Engineer: The target is NADH-quinone oxidoreductase subunit C from an unclassified Cenarchaeum, possibly just one domain: MDPLIPTTQPFLEKFPDVTIISDDADRPAILVPKEQILDAAIFAKEMGFDHAESVSGVDYPDENEIEVVYHLGSYTNDAMAKCVLALATRAPREDAPRPGQDSTRLPTLREVFYSVEFHEREIFEMLGVYFEGHPDNRRLLLPEDWADLPPMRKDFAIKGR

The starting design is a 63-residue minibinder: MDLKILVRYLRRIYRRRKSGSGIYIFKQLNILEYLLERGGLDDAQERRIRRIIRIFKRELRRR

Here is the predicted structure of the unmutated complex.
Amino acid sequence: MDPLIPTTQPFLEKFPDVTIISDDADRPAILVPKEQILDAAIFAKEMGFDHAESVSGVDYPDENEIEVVYHLGSYTNDAMAKCVLALATRAPREDAPRPGQDSTRLPTLREVFYSVEFHEREIFEMLGVYFEGHPDNRRLLLPEDWADLPPMRKDFAIKGR
Amino acid sequence: MDLKILVRYLRRIYRRRKSGSGIYIFKQLNILEYLLERGGLDDAQERRIRRIIRIFKRELRRR
């Protein structure tokens, strides 16, 4: 990777509709329309970002959107070993996502980064983003989540939060 | 950012602070700094993240 060319520049050239969040060498970040996120993830993998370290979900109620951020790293390129690319996208917010009925939908990136499957389940359960193509659309698959985490958590109020 | 997702992430990386490589720690520091800069966090969430950042920076210095 050429240190004089930001990691984000090839994304702008291939996907002119992306927004650059950060050109930092160690923390590049882009926001990609949801219709392009799968292709952008494939492109990131071709550049050497070969795994997802984590996936974040952020609620923007004033904008009526939920943002999902894939934090991508590289095991195979020593020049990128400390770099984490934040590949972000947004879906319109809905309170009750259902298959085929709402706009809070994103394509799953499971086929690009297999490790995101669990993270996408967490985001679906906590924020209501439906990941199209995800192998399990049932909420509450994990025993501890199923037993203790109802969708509308009253326990936060009881515990003083 | 949803507090439960953040807490689960922070617990996961904290548990690996001793066994994770220096590269692993650097990558988590980058994610944590991204979260502080991008926003969507309340004051308590920022304090939790900053505490973990301090712990991870100390862990790097030990190595």
């Amino acid at each position: 990777m050429d240190p004089l060319i930001p990691t984000t520049q090839p994304f702008l050239e291939k996907f002119p509709d992306v927004t650059i969040i950060s050109d930092d060498a160690d923390r590049p970040a882009i926001l990609v329309p949801k219709e392009q996120i799968l292709d952008a993830a494939i492109f990131a993998k071709e550049m050497g970002f070969d795994h997802a370290e984590s996936v974040s979900g952020v609620d923007y109620p004033d904008e009526n959107e939920i943002e999902v951020v894939y934090h991508l790293g590289s095991y195979t390129n020593d020049a990128m070993a400390k770099c984490v690319l934040a590949l972000a996208t947004r879906a319109p917010r809905e309170d009750a996502p259902r298959p085929g009925q709402d706009s809070t939908r994103l394509p799953t990136l499971r086929e690009v980064f297999y490790s995101v499957e669990f993270h996408e389940r967490e985001i679906f359960e906590m924020l209501g983003v439906y990941f199209e193509g995800h192998p399990d659309n049932r909420r509450l698959l994990l025993p501890e989540d199923w037993a203790d985490l109802p969708p509308m958590r009253k326990d936060f109020a009881i515990k003083g939060r | 950012m949803d507090l439960k997702i953040l807490v689960r992430y922070l617990r996961r990386i904290y548990r690996r602070r001793k066994s994770g490589s220096g590269i692993y720690i650097f990558k988590q520091l980058n994610i944590l700094e991204y979260l502080l800069e991008r926003g969507g966090l309340d004051d308590a969430q920022e304090r939790r993240i900053r505490r973990i950042i301090r712990i991870f920076k100390r862990e790097l210095r030990r190595r």

How does it sit?

Analyst: Nothing here is measured in a lab; structures and outcomes alike are computed. On the binder's first helix, Ile5 rests against target Ile123, Met126 and Leu127, and Arg8 pairs with target Glu122. The second helix crosses the target's strands and loops. Its Lys27 and Gln28 meet target Glu53, while Ile31 and Tyr34 lie against target His71 and nearby nonpolar residues.

Engineer: What does Asp2 to Glu do in the binder?

Analyst: It is predicted to be tolerated, ranking about the same. Asp2, in the opening loop, only grazes target Gly57 and Met126. The longer Glu reaches target Met152 with no evident benefit, so the starting design remains the current lead.

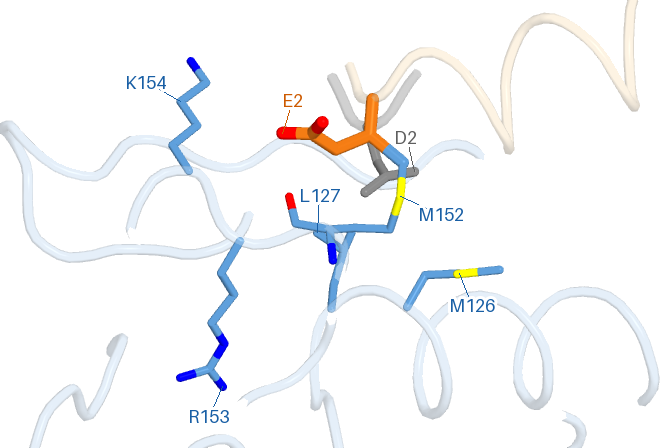
Asp2 to Glu near target Met126 and Met152, with the old side chain gray, the new one orange and target residues blue. Only one of the repeated predictions is pictured each time, with dashes for its possible hydrogen bonds; a bond that most other predictions lack is treated as absent in the text.

Engineer: And Glu33 to Arg, on the second helix?

Analyst: The predicted effect is neutral, and the current lead stays. Both side chains lie against target Arg27. The mutation puts two positive charges close together, so a negative charge seems unnecessary here.

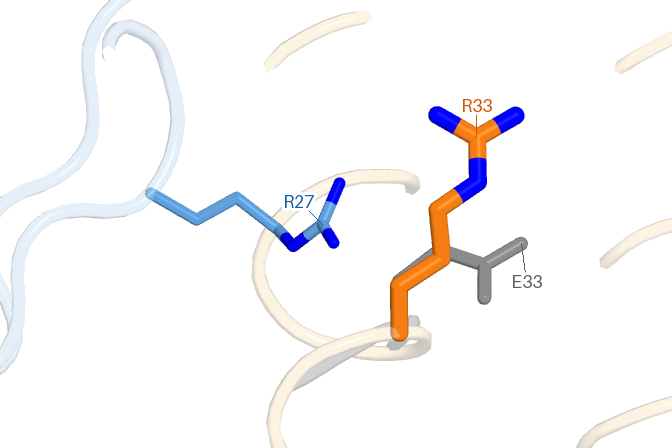
Glu33 to Arg beside target Arg27.

Engineer: What about Tyr34 to Val?

Analyst: That design ranks far worse and is dropped. Tyr34 spans target Ala29, Val69, His71 and Ala86 on the strands, whereas the Val design cannot be placed reliably. A short, branched side chain probably covers too little of that patch.

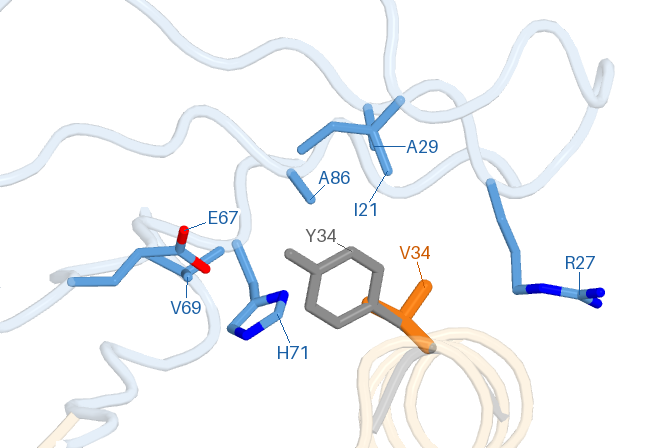
Tyr34 to Val, overlaid on the earlier pose, with target Ala29, Val69, His71 and Ala86.

Engineer: Suppose Lys4 to Arg, Arg8 to Gln and Lys27 to Arg come together.

Analyst: They come out behind in the prediction and are not kept. Arg4 sits closer against target Met126, but neutral Gln8 gives up the salt bridge to target Glu122. Binder Arg27 keeps the bridge to target Glu53, trading a hydrogen bond to target His51 for bonds to the backbone of Ser74 and Ala81. Either loss could matter, and this design cannot separate them.

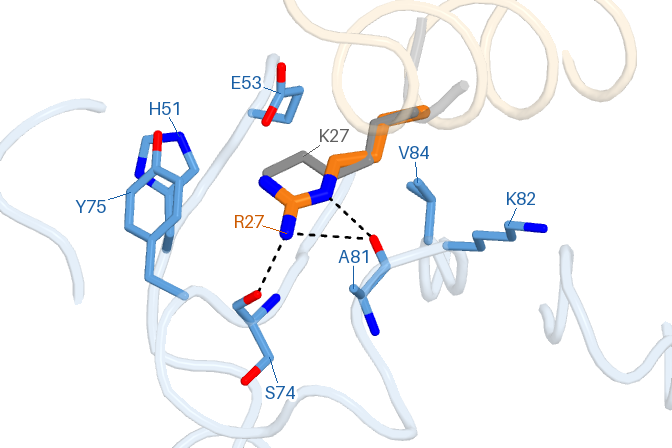
Lys27 to Arg among target His51, Glu53, Ser74 and Ala81.

Engineer: How does Glu33 to Pro fare?

Analyst: It is predicted to be very damaging, so Glu stays. Glu33 leaned on target Arg27, and with Pro no dependable arrangement emerges. Proline lacks the backbone hydrogen a helix needs, so it may distort the helix right beside binder Tyr34.

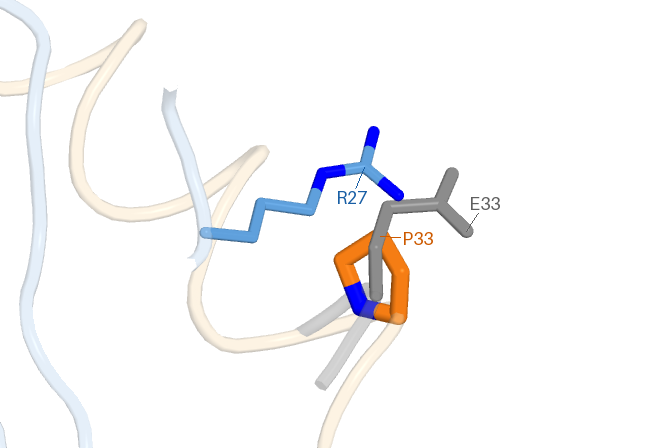
Glu33 to Pro next to target Arg27.

Engineer: What happens with Tyr24 to Trp?

Analyst: The predicted effect is positive, making this the current lead. Both rings, on the second helix, only brush target Glu53, so direct contact doesn't explain it. Binder Arg12 gains a salt bridge to target Glu122, which could reflect a small shift in how the helices sit.

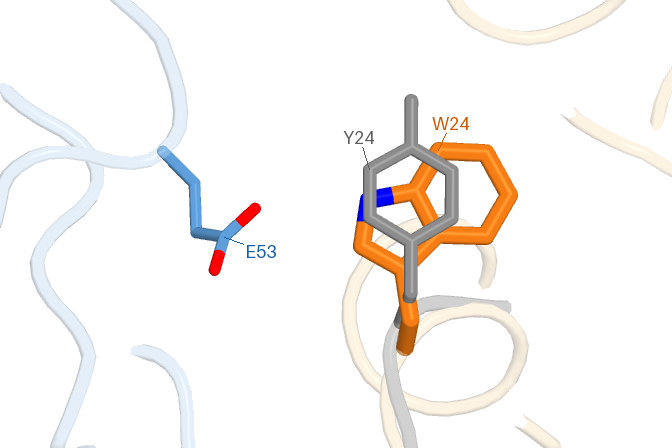
Tyr24 to Trp near target Glu53.

Engineer: And Lys4 to Tyr, Ile23 to Glu and Tyr34 to Met in one design?

Analyst: The combination is computed to be strongly unfavorable and is set aside. In the current lead, Lys4 touches target Met126 and Met152, Ile23 touches target Ala81, and Tyr34 covers its strand patch. The new design has no trustworthy placement. Losing the ring at 34 is a plausible cause, but the other mutations may contribute.

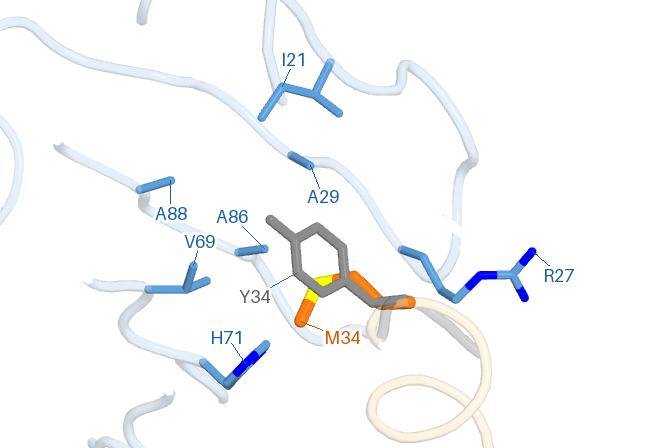
Tyr34 to Met, overlaid on the earlier pose, with target Ala29, Val69, His71 and Ala86.

Engineer: What does Lys27 to Arg do alone?

Analyst: It ranks worse, leaving the current lead in place. Arg again keeps the bridge to target Glu53 and bonds to the backbone of target Ser74 and Ala81, while losing target His51. Binder Trp24 gains a hydrogen bond to target Glu53, but binder Ile5 slips off target Ile123. In this setting, the bulkier side chain may seat the binder less well.

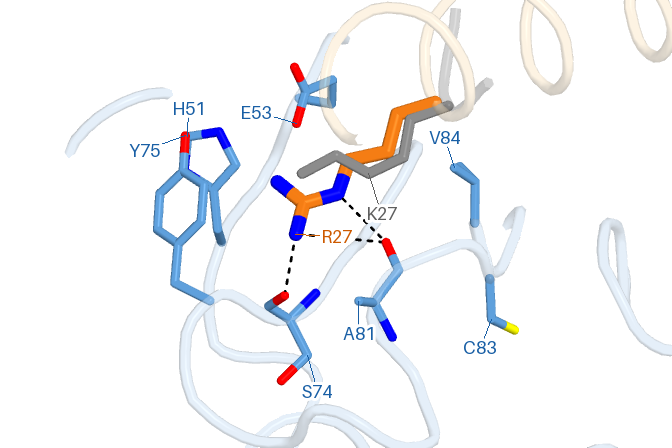
Lys27 to Arg with target His51, Glu53, Tyr75 and Val84.

Engineer: What about Ile23 to Arg, on the same helix?

Analyst: The predicted effect is negative, so Ile stays. Arg preserves the contact with target Ala81 and adds a salt bridge to target Asp78, so the contacts don't account for the drop. An exposed charge pair may be worth little, since water competes for both partners.

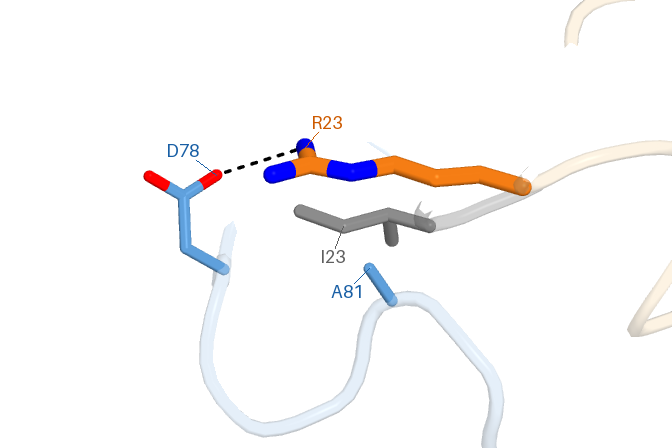
Ile23 to Arg beside target Asp78 and Ala81.

Engineer: Consider Leu3 to Val, Ile5 to Phe and Tyr34 to Val.

Analyst: This design comes out far behind in the prediction and goes no further. Position 3 makes no lasting contact either way. Phe5 keeps target Ile123 but exchanges Met126 for Ser56 and Glu122. Val34 reaches only target Arg27 and His71, abandoning Ala29, Val69 and Ala86. Val34 was very costly by itself, so this says little about Phe5.

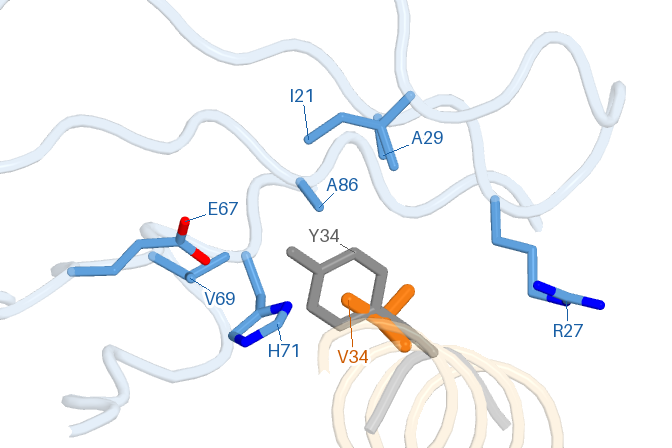
Tyr34 to Val with target Arg27, Ala29, Val69, His71 and Ala86.

Engineer: How about Gln28 to Met?

Analyst: It ranks far worse and is discarded. Gln28 hydrogen-bonds to target Glu53, and the Met design has no convincing position on the target. Met is similar in size but cannot donate that bond, which suggests this acid needs a polar partner.

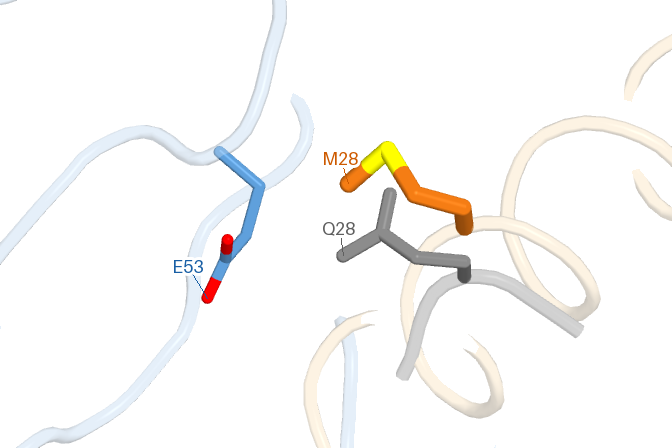
Gln28 to Met beside target Glu53.

Engineer: And Phe26 to Ser, Asn30 to Ala and Arg38 to Ser together?

Analyst: They are predicted to be highly damaging, and the current lead holds. Phe26 lay against target Lys82, Asn30 bonded to the backbone of target Asp26 and Lys82, and Arg38 touched target Ile21 and paired with Glu67. With all three shortened, the placement becomes uncertain. Ala cannot make Asn's side-chain bonds, but no single mutation can be blamed.

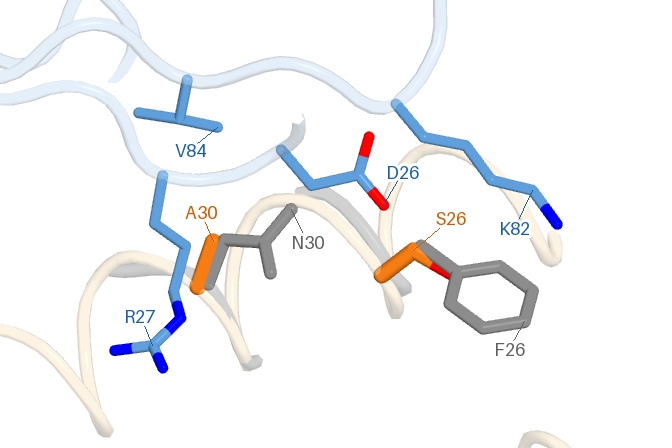
Asn30 to Ala and Phe26 to Ser near target Asp26, Arg27, Lys82 and Val84.

Engineer: What comes of Ile5 to Leu, Lys27 to Arg and Arg38 to His?

Analyst: The set is computed to be favorable, and all three enter the current lead. Leu5 keeps target Met126 and exchanges Ile123 for Glu122 and Leu127. Binder Arg27 makes the same trade of target His51 for backbone bonds, and Trp24 again bonds to target Glu53. His38 stays against target Ile21, loses the bridge to Glu67, makes a backbone hydrogen bond with Tyr60 and removes a positive charge near Arg90. Since the Arg mutation alone ranked worse, the gain probably depends on Leu5, His38 or the combination.

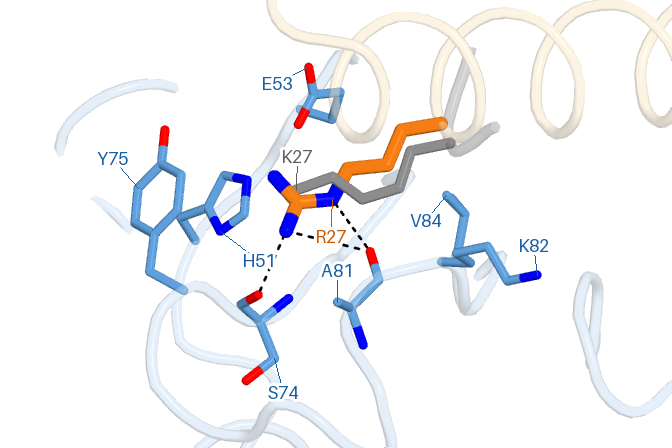
Lys27 to Arg amid target Glu53, Ser74, Ala81 and Val84.

Engineer: What does Glu33 to Leu do?

Analyst: Its predicted effect is strongly negative, so Glu is retained. Glu33 rested on target Arg27, while the Leu design yields no reliable complex. Leu suits helices, and the contacts offer no clear reason. As Arg was tolerated earlier, this position may prefer a long, polar side chain.

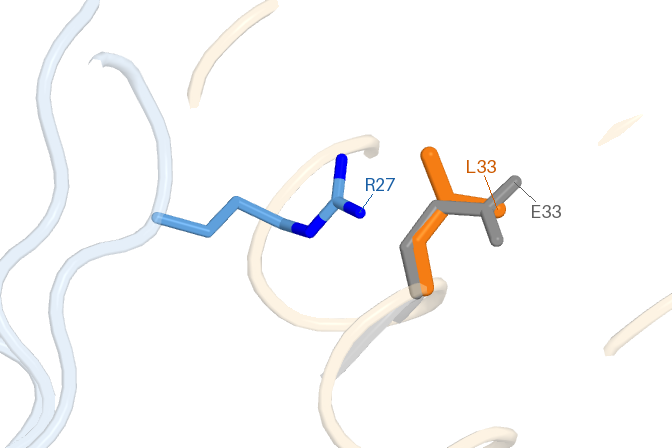
Glu33 to Leu, overlaid on the earlier pose, beside target Arg27.

Engineer: And Phe26 to Glu?

Analyst: It comes out ahead in the prediction and becomes the current lead. Phe only lay against target Lys82, whereas Glu keeps that contact and adds a salt bridge, plausibly a better match for a positive loop residue. Binder Met1 gains contact with target Ser56, and binder Arg27 now touches target Lys82 but loses its bond to Ser74.

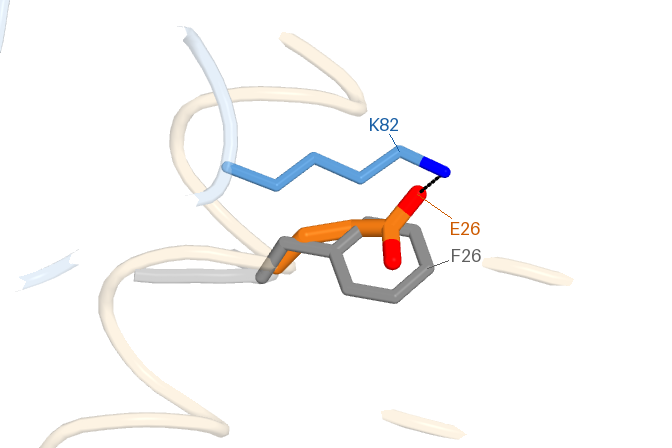
Phe26 to Glu beside target Lys82.

Engineer: How does Tyr34 to Asn fare?

Analyst: That design ranks far worse, so Tyr stays. The ring covered target Ala29, Val69, His71 and Ala86, and with Asn the binder's position is unresolved. A small, polar side chain seems a poor fit for this largely nonpolar patch.

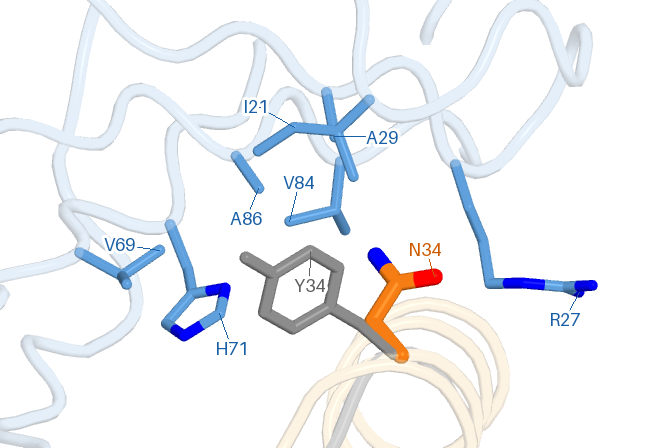
Tyr34 to Asn, overlaid on the earlier pose, with target Ala29, Val69, His71 and Ala86.

Engineer: Which design is best overall?

Analyst: The one carrying Ile5 to Leu, Tyr24 to Trp, Phe26 to Glu, Lys27 to Arg and Arg38 to His. It ranks far better than the start, with a confidently predicted interface. Its sequence is: MDLKLLVRYLRRIYRRRKSGSGIWIERQLNILEYLLEHGGLDDAQERRIRRIIRIFKRELRRR

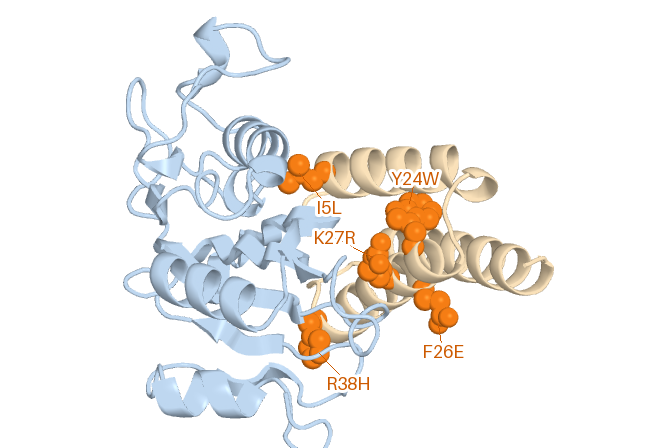
The whole final complex, with the target pale blue, the binder pale orange and side chains that differ from the start as orange spheres.

Engineer: So what does this target want from a binder?

Analyst: The predictions favor Tyr at binder position 34 over the target's strand patch, a hydrogen-bond donor such as Gln at 28 for target Glu53, and an acid at 26 for target Lys82. They also favor Trp at 24, for unclear reasons. Every lead keeps a positive residue at 27 facing target Glu53, Asn30 bonded to the target's loop backbone, and nonpolar Ile31 on the strands. On the first helix, an aliphatic residue at 5 meets target Met126, while Arg8 and Arg12 pair with target Glu122. Leu5, Arg27 and His38 are supported only as a set.

The predictions argue against smaller, nonaromatic residues at 34, Met at 28, Pro or Leu at 33, and Arg at 23, where even an added salt bridge leaves the design behind.